# Substitutions in a minibinder modelled against a bacterial rhodanese-like domain

Target, a bacterial rhodanese-like domain-containing protein: MNAIEFFEAKMQCTISPMDCMSEMKKKPDAYVVVDVRNAPAHIRKEKIQGALEIAQIDLEANLDKLDKDKTIIVYCWETWCNLAAKSAVTLINNGYNVKELGGGIAAWNTLNLPTEQL

Starting minibinder, 92 residues: GSGDDGSSLDELERLLDEMERDMEDMFDDALKRVKNKEEVRQMRREFRAKVRRFRRMLSSADPELAQRIKTMMLSFYDEAVNDVQEILRRNG

The predicted pose of the binder on its target:
């Protein structure tokens, strides 16, 4: 894979928090956001508003909670958390359309976008 | 009331303590279940070293830096949980 192909794939496989909010407002039934953090609720403290909670380690066992007609937007803590990418690989191998939320919940919080307390 | 920075650092230290307890319990459980105990022992050593590093970073952090360190701690913790659970699934 050359550098152009890598950066094109990055743009197609990721979505910014602002674009995520915009797309969910435009097409609320086309997307589902999934919190793939493995940490328990008392450590996570909050999640992105409306997100399904399916820990990365349990994802393959819970595919029945996800609709293949929707784009699945997975997120972890922040850019260095590879669990979102690991989750995306799992979902793609099982036939889902997936994007990673760029910057995870940290970027979401930096922009003061809506969350739910856990 | 002006000790809020100290109180905020106390909250981060309590978070680290909580994460350490959770992970040490997971390491203890994993060591009981797996055949290859050295893989788990290596993970535990790496986890403990990272926690020590986070505590040193927090000891001199202003509030903005402390918040960024907290995010890195949470990301590291979550990947450590995943790594231990994957070992258990491979060896269970």
């Amino acid at each position: 894979m050359n550098a152009i192909e890598f950066f094109e794939a990055k743009m197609q496989c990721t979505i910014s928090p602002m674009d995520c909010m915009s797309e969910m407002k435009k097409k609320p039934d086309a997307y589902v956001v999934v919190d793939v953090r493995n940490a328990p609720a008392h450590i996570r403290k909050e999640k992105i508003q409306g997100a399904l909670e399916i820990a990365q380690i349990d994802l393959e066992a819970n595919l029945d909670k996800l609709d293949k007609d929707k784009t699945i937007i997975v997120y972890c803590w922040e850019t260095w958390c590879n669990l979102a990418a690991k989750s995306a690989v799992t979902l793609i191998n099982n036939g889902y359309n997936v994007k990673e939320l760029g910057g995870g919940i940290a970027a979401w919080n930096t922009l003061n976008l809506p969350t739910e307390q856990l | 009331g002006s000790g809020d920075d100290g109180s905020s650092l106390d909250e981060l230290e309590r978070l680290l303590d909580e994460m350490e307890r959770d992970m040490e319990d997971m390491f203890d459980d994993a060591l009981k279940r797996v055949k290859n105990k050295e893989e788990v022992r290596q993970m535990r050593r790496e986890f403990r070293a990272k926690v020590r590093r986070f505590r040193r970073m927090l000891s001199s952090a202003d509030p903005e830096l402390a918040q960024r360190i907290k995010t890195m701690m949470l990301s590291f913790y979550d990947e450590a949980v995943n790594d231990v659970q994957e070992i258990l699934r491979r060896n269970g």

The target site comprised loop residues Arg37 to Pro40, Trp77, Glu78, Trp80 and Cys81, together with helical residues His42, Ile43, Gln56, Ile57, Asn82, Leu83 and Lys86. All structures and outcomes described here were computed, not measured.

The starting design, which could not be placed reliably on the target, served as the first lead. Below, residues belong to the binder unless marked as the target's.

## Trial 1

Leu74Trp/Asp78Leu/Gln85His changed helix 3, where the original residues had no assignable contacts. Predicted affinity fell. The variant also lacked a reliable pose, so contacts offered no explanation.

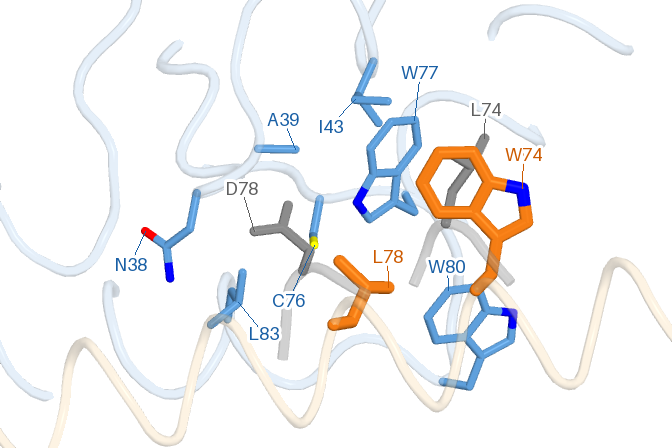
Asp78Leu and Leu74Trp with target Asn38, Trp77 and Leu83, showing old side chains in gray, new ones in orange and target residues in blue. Each close-up shows one of several predicted models, with close polar atoms joined by dashes; the description keeps to bonds found in a majority of the models.

## Trial 2

Ser75Pro/Glu79Asp replaced two helix 3 residues without known partners. The modelled interaction got weaker, and placement stayed uncertain. Proline lacks a backbone NH and may have disturbed the helix.

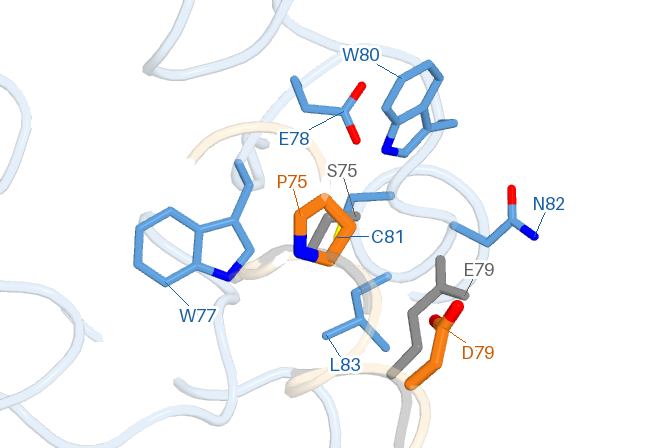
Ser75Pro and Glu79Asp with target Glu78, Trp80 and Cys81.

## Trial 3

Glu79Phe/Arg89Tyr exchanged charged helix 3 residues, neither with defined contacts, for aromatics. The pair was predicted to be damaging, and no dependable pose emerged.

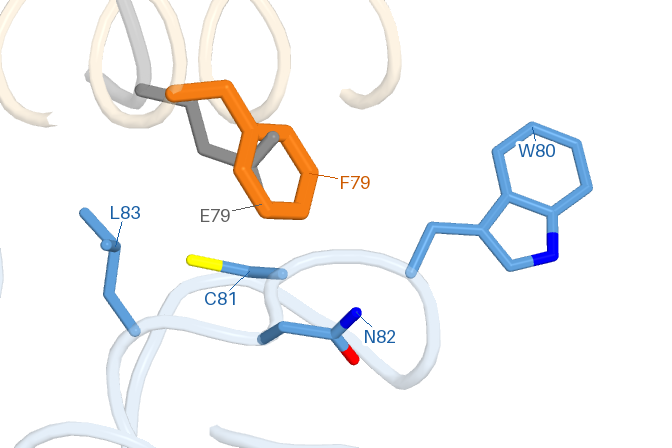
Glu79Phe with target Trp80, Cys81, Asn82 and Leu83.

## Trial 4

Val81Ala/Asn82His altered neighbours in helix 3 whose contacts were unknown. Predicted binding was essentially unchanged, and the starting design remained the current lead. In the variant, His82 hydrogen-bonded to target Gln56 and lay against target Ile57 and Leu83, while Ala81 only grazed target Asn38.

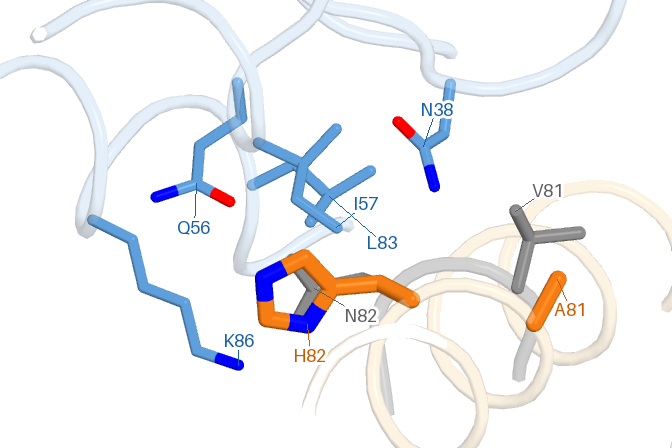
Asn82His and Val81Ala with target Asn38, Gln56, Ile57 and Leu83.

## Trial 5

Ser75Asn/Glu79Asp revisited two positions without established partners, this time placing an amide at 75. Predicted binding was reduced. With docking still unresolved, the cause was unclear.

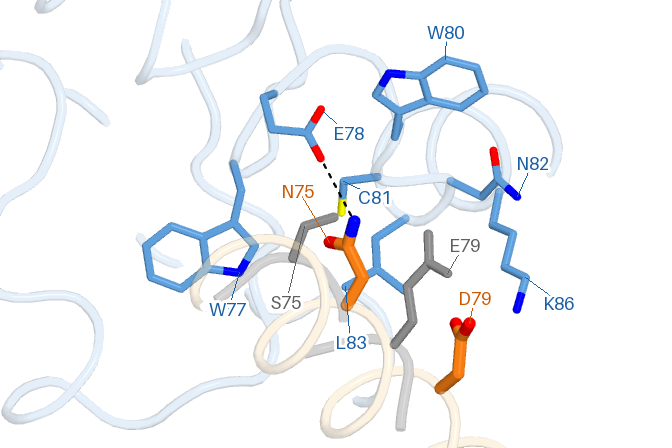
Ser75Asn and Glu79Asp with target Glu78, Cys81 and Asn82.

## Trial 6

Glu86Asp/Arg89Leu shortened an acid and removed a positive charge late in helix 3, where no contacts were defined. The variant was expected to be a weaker binder and had no settled position on the target.

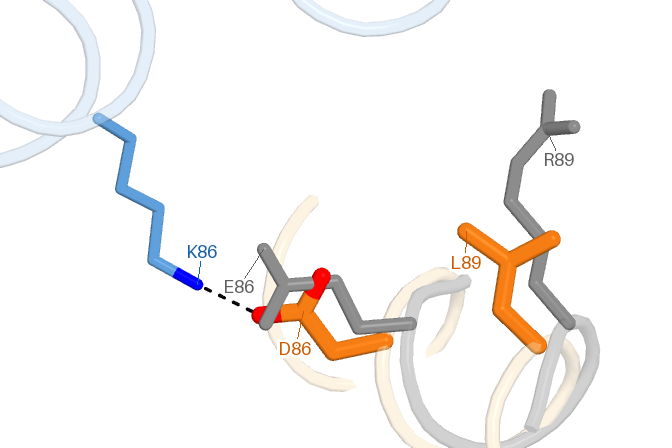
Arg89Leu and Glu86Asp with target Lys86, the old binder overlaid on the new pose.

## Trial 7

Leu74Ile/Asp78Asn introduced a β-branched side chain and neutralised an acid, at positions with no assigned contacts. Predicted affinity dropped, and no trustworthy pose was available to explain why.

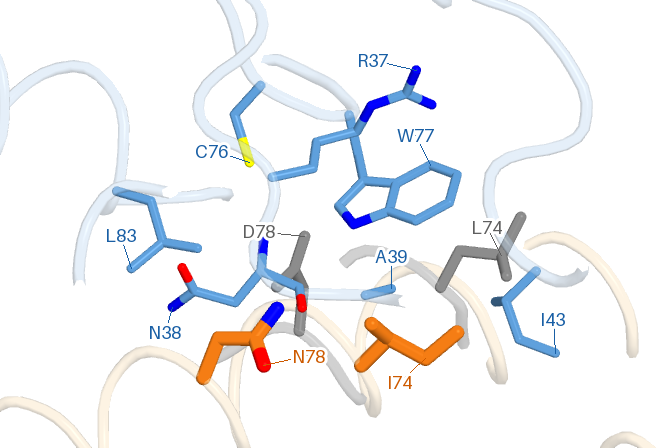
Asp78Asn and Leu74Ile with target Asn38, Ala39 and Trp77.

## Trial 8

Met72Lys/Arg89Lys put lysine at two helix 3 positions without known contacts. The pair was predicted to be tolerated but gave no clear gain and was not retained. Lys72 rested on target Trp80, whereas Lys89 found no lasting partner.

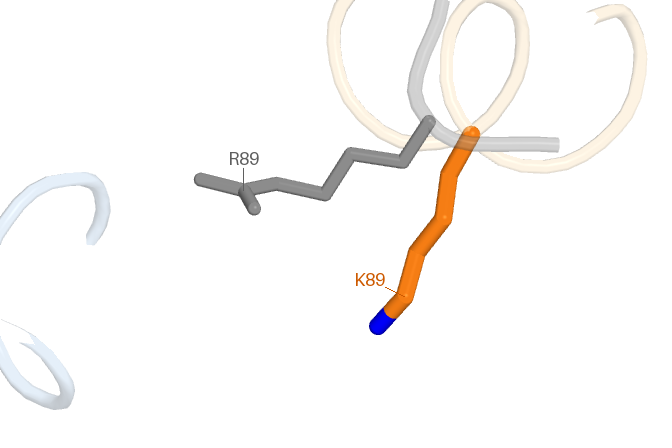
Arg89Lys, with the old binder overlaid on the new pose and no target residue near enough to draw.

## Trial 9

Glu79Lys/Arg89Lys reversed the charge at 79 and conserved it at 89; neither original residue had defined contacts. The modelled interaction weakened, with no reliable pose. Because Lys89 had been tolerated alongside Lys72, Lys79 was the likelier cause.

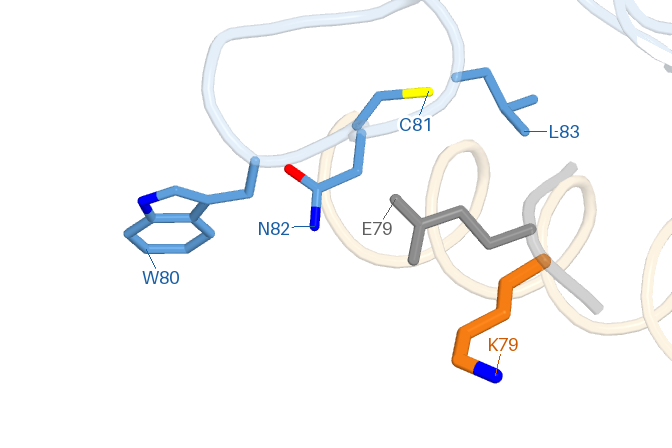
Glu79Lys with target Cys81, Asn82 and Leu83.

## Trial 10

Glu79Gln/Gln85His introduced a neutral amide and an imidazole in helix 3, replacing residues with no assignable partners. Predicted affinity rose, and the variant became the current lead.

Gln79 lay against target Cys81 and Leu83 and hydrogen-bonded to the backbone of target Asn82, while His85 contacted target Ile57. Glutamine keeps glutamate's reach but can donate hydrogen bonds and is easier to bury, which may have suited this patch. His85 had also appeared in trial 1, so it did not guarantee a gain.

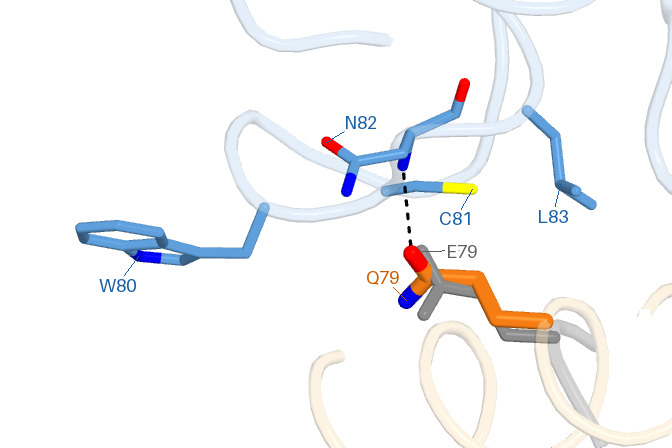
Glu79Gln with target Cys81, Asn82 and Leu83.

## Trial 11

Asp78Ser/Asn82Ser shortened two side chains in helix 3. Asp78 had touched target Arg37, Asn38, Ala39, Trp77 and Leu83, hydrogen-bonding to target Trp77 and the backbone of target Asn38 and Ala39. Asn82 had hydrogen-bonded to target Gln56 and touched target Leu83. Predicted binding was improved, and both serines were carried forward.

Ser78 hydrogen-bonded to target Trp77 and, through its own backbone, to target Asn38. Ser82 bonded to target Gln56 and Lys86. Elsewhere, Met19 gained contact with target Ala39, Gln79 with target Asn82, and Val81 with target Ile57. Small hydroxyl side chains may have let the helix settle closer while preserving polar contacts.

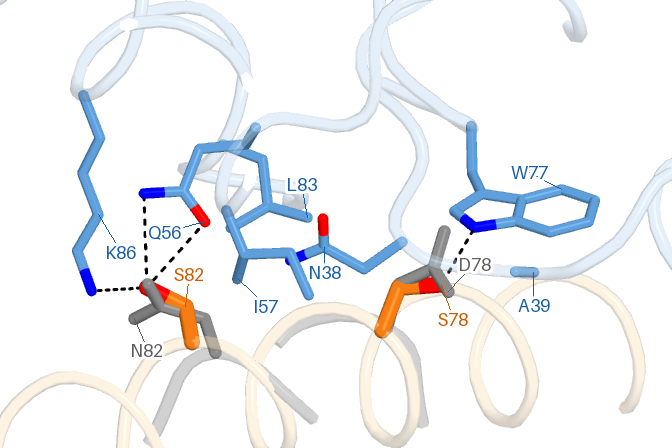
Asp78Ser and Asn82Ser with target Asn38, Gln56, Trp77 and Lys86.

## Trial 12

In Glu18Ile/Met72Arg, the helix 1 glutamate had hydrogen-bonded to target His42, and the methionine had no persistent contact. Predicted affinity fell.

Arg72 reached target Trp80, but Ile18 found no partner. Met19 lost contact with target Ala39 and Ile43, and Gln79 no longer packed against target Asn82. Removing the polar anchor on helix 1 probably outweighed any benefit from arginine.

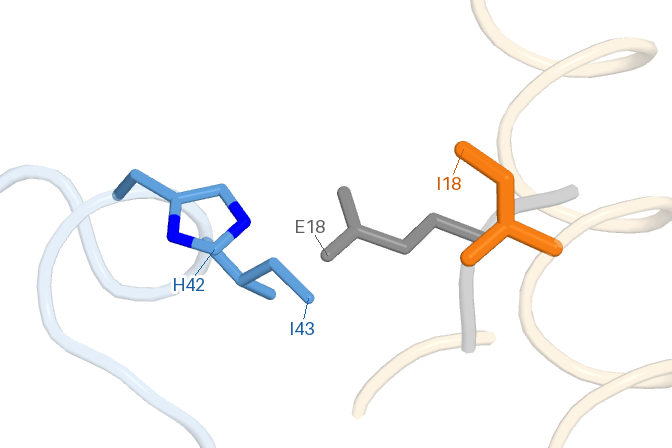
Glu18Ile with target His42 and Ile43.

## Trial 13

Val81Asp/Glu86Gln replaced a valine lying against target Asn38 and Ile57 and a glutamate salt-bridged to target Lys86. The modelled interaction got much weaker, and the binder could no longer be placed reliably. A carboxylate beside hydrophobic target Ile57 was probably costly, although the lost ion pair may have contributed.

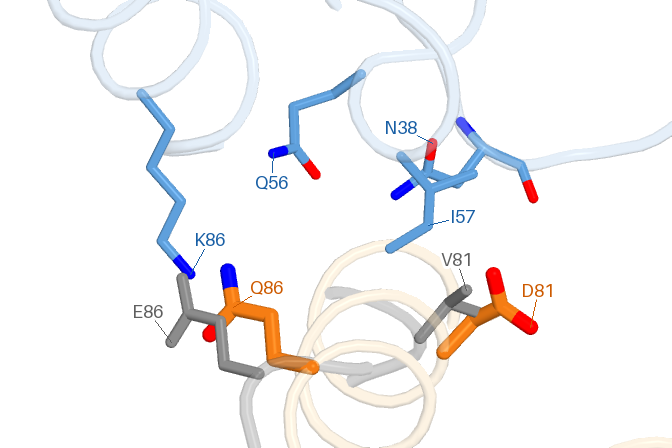
Val81Asp and Glu86Gln with target Asn38, Ile57 and Lys86.

## Trial 14

Ser78Gln/Val81Leu enlarged two residues contacting target Asn38; Ser78 had also bonded to target Trp77, and Val81 had touched target Ile57. The combination was predicted to be severely damaging. No dependable pose remained, possibly because the longer side chains crowded the target loop around Asn38.

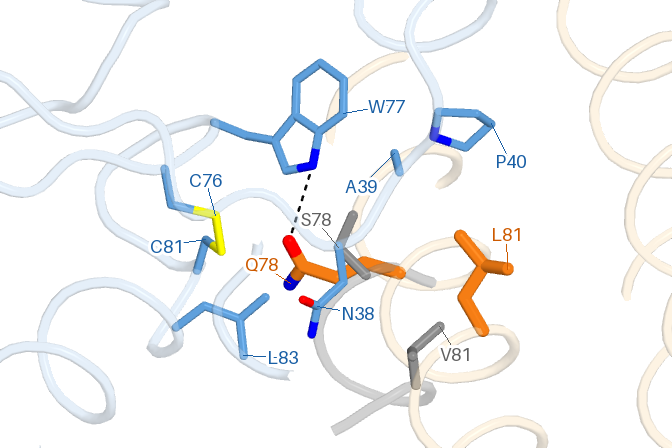
Ser78Gln and Val81Leu with target Asn38, Ala39 and Trp77.

## Trial 15

Met72Arg/Ser75Thr/Val81Ile changed three positions in helix 3. Met72 had lacked a stable partner, Ser75 had touched target Trp77 and hydrogen-bonded to target Glu78, and Val81 had contacted target Asn38 and Ile57. The variant was expected to be a stronger binder and became the current lead.

Arg72 formed a salt bridge with target Glu78 and rested on target Trp80. Thr75 kept the hydrogen bond and touched target Cys81, while Ile81 retained valine's partners. Tyr77 gained contact with target Ala39 and Ile43 as Met19 lost it. Charge pairing and slightly fuller packing were plausible causes, but no substitution was tested alone.

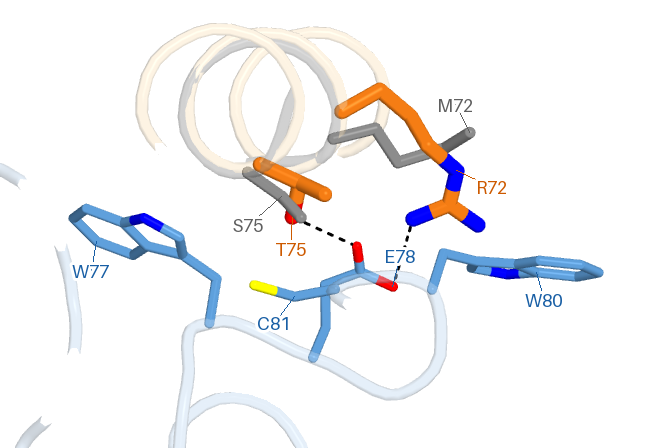
Ser75Thr and Met72Arg with target Glu78, Trp80 and Cys81.

## Trial 16

Met23Ile/Leu31Met exchanged hydrophobic helix 1 residues that had no lasting target contact. The pair was predicted to be advantageous and was retained. Neither new residue engaged the target, but Tyr77 gained contact with target Pro40. The effect was presumably indirect, perhaps through packing between the binder's helices.

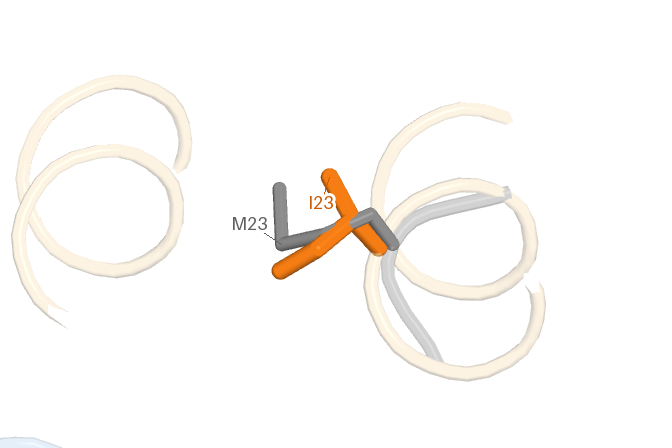
Met23Ile, with no target residue near enough to draw.

## Trial 17

Ile81Leu/Asp83Ser replaced an isoleucine contacting target Asn38 and Ile57 and an aspartate that only brushed target Lys86. Predicted binding was reduced.

Leu81 kept target Asn38 but lost target Ile57, Ser83 had no stable partner, and Gln79 stopped packing against target Asn82. Together with trial 14, this suggested that β-branched side chains fitted position 81 better than leucine.

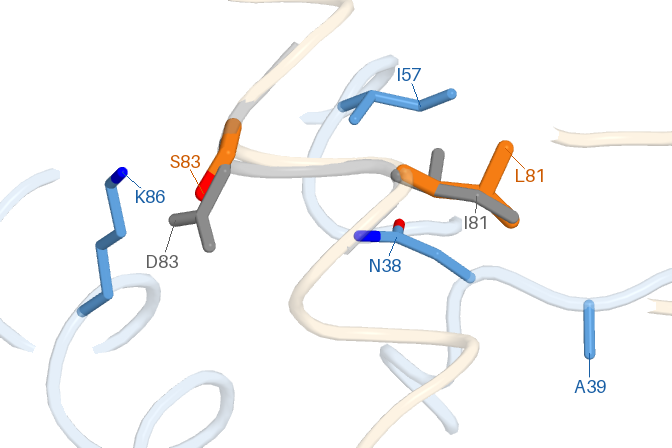
Ile81Leu and Asp83Ser with target Asn38, Ile57 and Lys86.

## Trial 18

Arg72Gly/Asp83Gln/Glu86Trp altered an arginine resting on target Trp80, the aspartate near target Lys86, and a glutamate by then without a persistent partner. Predicted affinity declined.

None of the new residues engaged the target steadily. Arg89 gained a salt bridge with target Glu60, but Gln79 lost its packing against target Asn82. Glycine gave up the tryptophan contact and may also have loosened the helix.

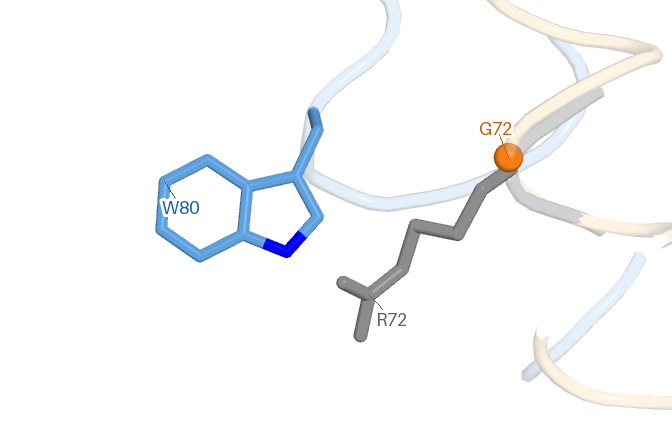
Arg72Gly with target Trp80.

## Trial 19

Arg72Phe/Ser82Trp/Asp83Glu replaced the arginine on target Trp80, the serine bonded to target Gln56 and Lys86, and the aspartate skimming that lysine. The variant was expected to be a far weaker binder.

Phe72 still contacted target Trp80, and Glu83 had no steady partner. Trp82 lay against target Leu83 and Lys86 without serine's hydrogen bonds, and Gln79 again lost packing against target Asn82. Bulk in place of a small polar group at 82 was a likely, though unisolated, cause.

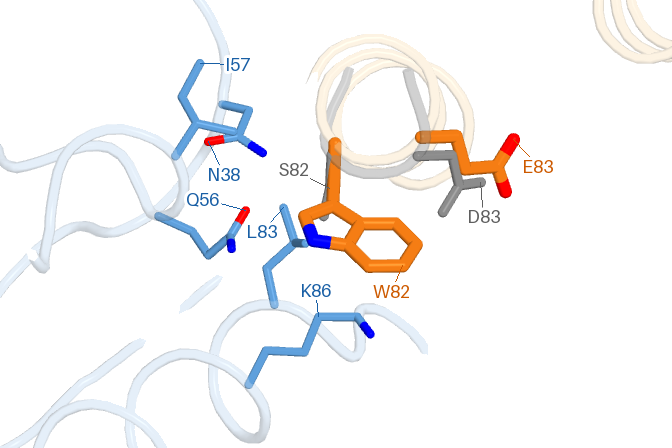
Ser82Trp and Asp83Glu with target Gln56, Leu83 and Lys86.

## Final design and predicted preferences

The best design came from trial 16 and combined Met23Ile/Leu31Met/Met72Arg/Ser75Thr/Asp78Ser/Glu79Gln/Val81Ile/Asn82Ser/Gln85His. Its predicted binding was far stronger than that of the starting design, and its interface was modelled with confidence.

Final sequence: GSGDDGSSLDELERLLDEMERDIEDMFDDAMKRVKNKEEVRQMRREFRAKVRRFRRMLSSADPELAQRIKTRMLTFYSQAISDVHEILRRNG

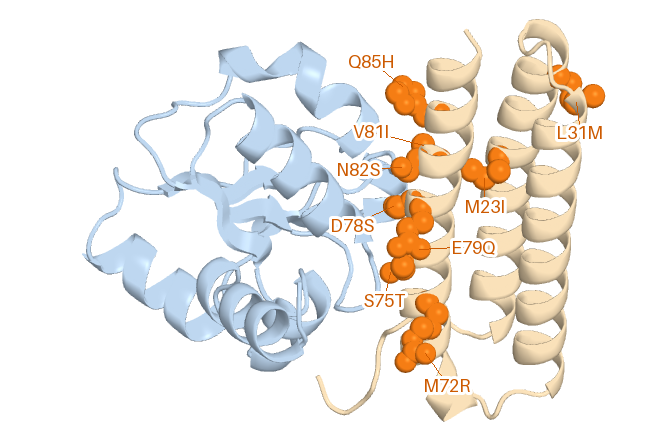
The final complex, with the target in pale blue, the binder in pale orange and side chains differing from the start as orange spheres.

The predictions favored an interface carried by helix 3, with small polar residues at its centre: Ser78 bonding to target Asn38 and Trp77, and Ser82 to target Gln56 and Lys86. They also favored a neutral amide at 79 for the backbone of target Asn82, a hydroxyl at 75 for target Glu78, and a long side chain such as arginine at 72 against target Trp80.

Packing came from β-branched Ile81 and the His85 ring on target Ile57, and from aromatic Tyr77 on target Ala39, Pro40 and Ile43. Thr71 touched target Glu78, and Leu74 met target Trp77. From helix 1, Leu15 contacted target Ile43 and Glu18 hydrogen-bonded to target His42.

Although substitutions were always tested in combination, the predictions argued against bulky residues at 78 or 82, charge at 79, aspartate or leucine at 81, glycine at 72, and loss of the polar side chain at 18.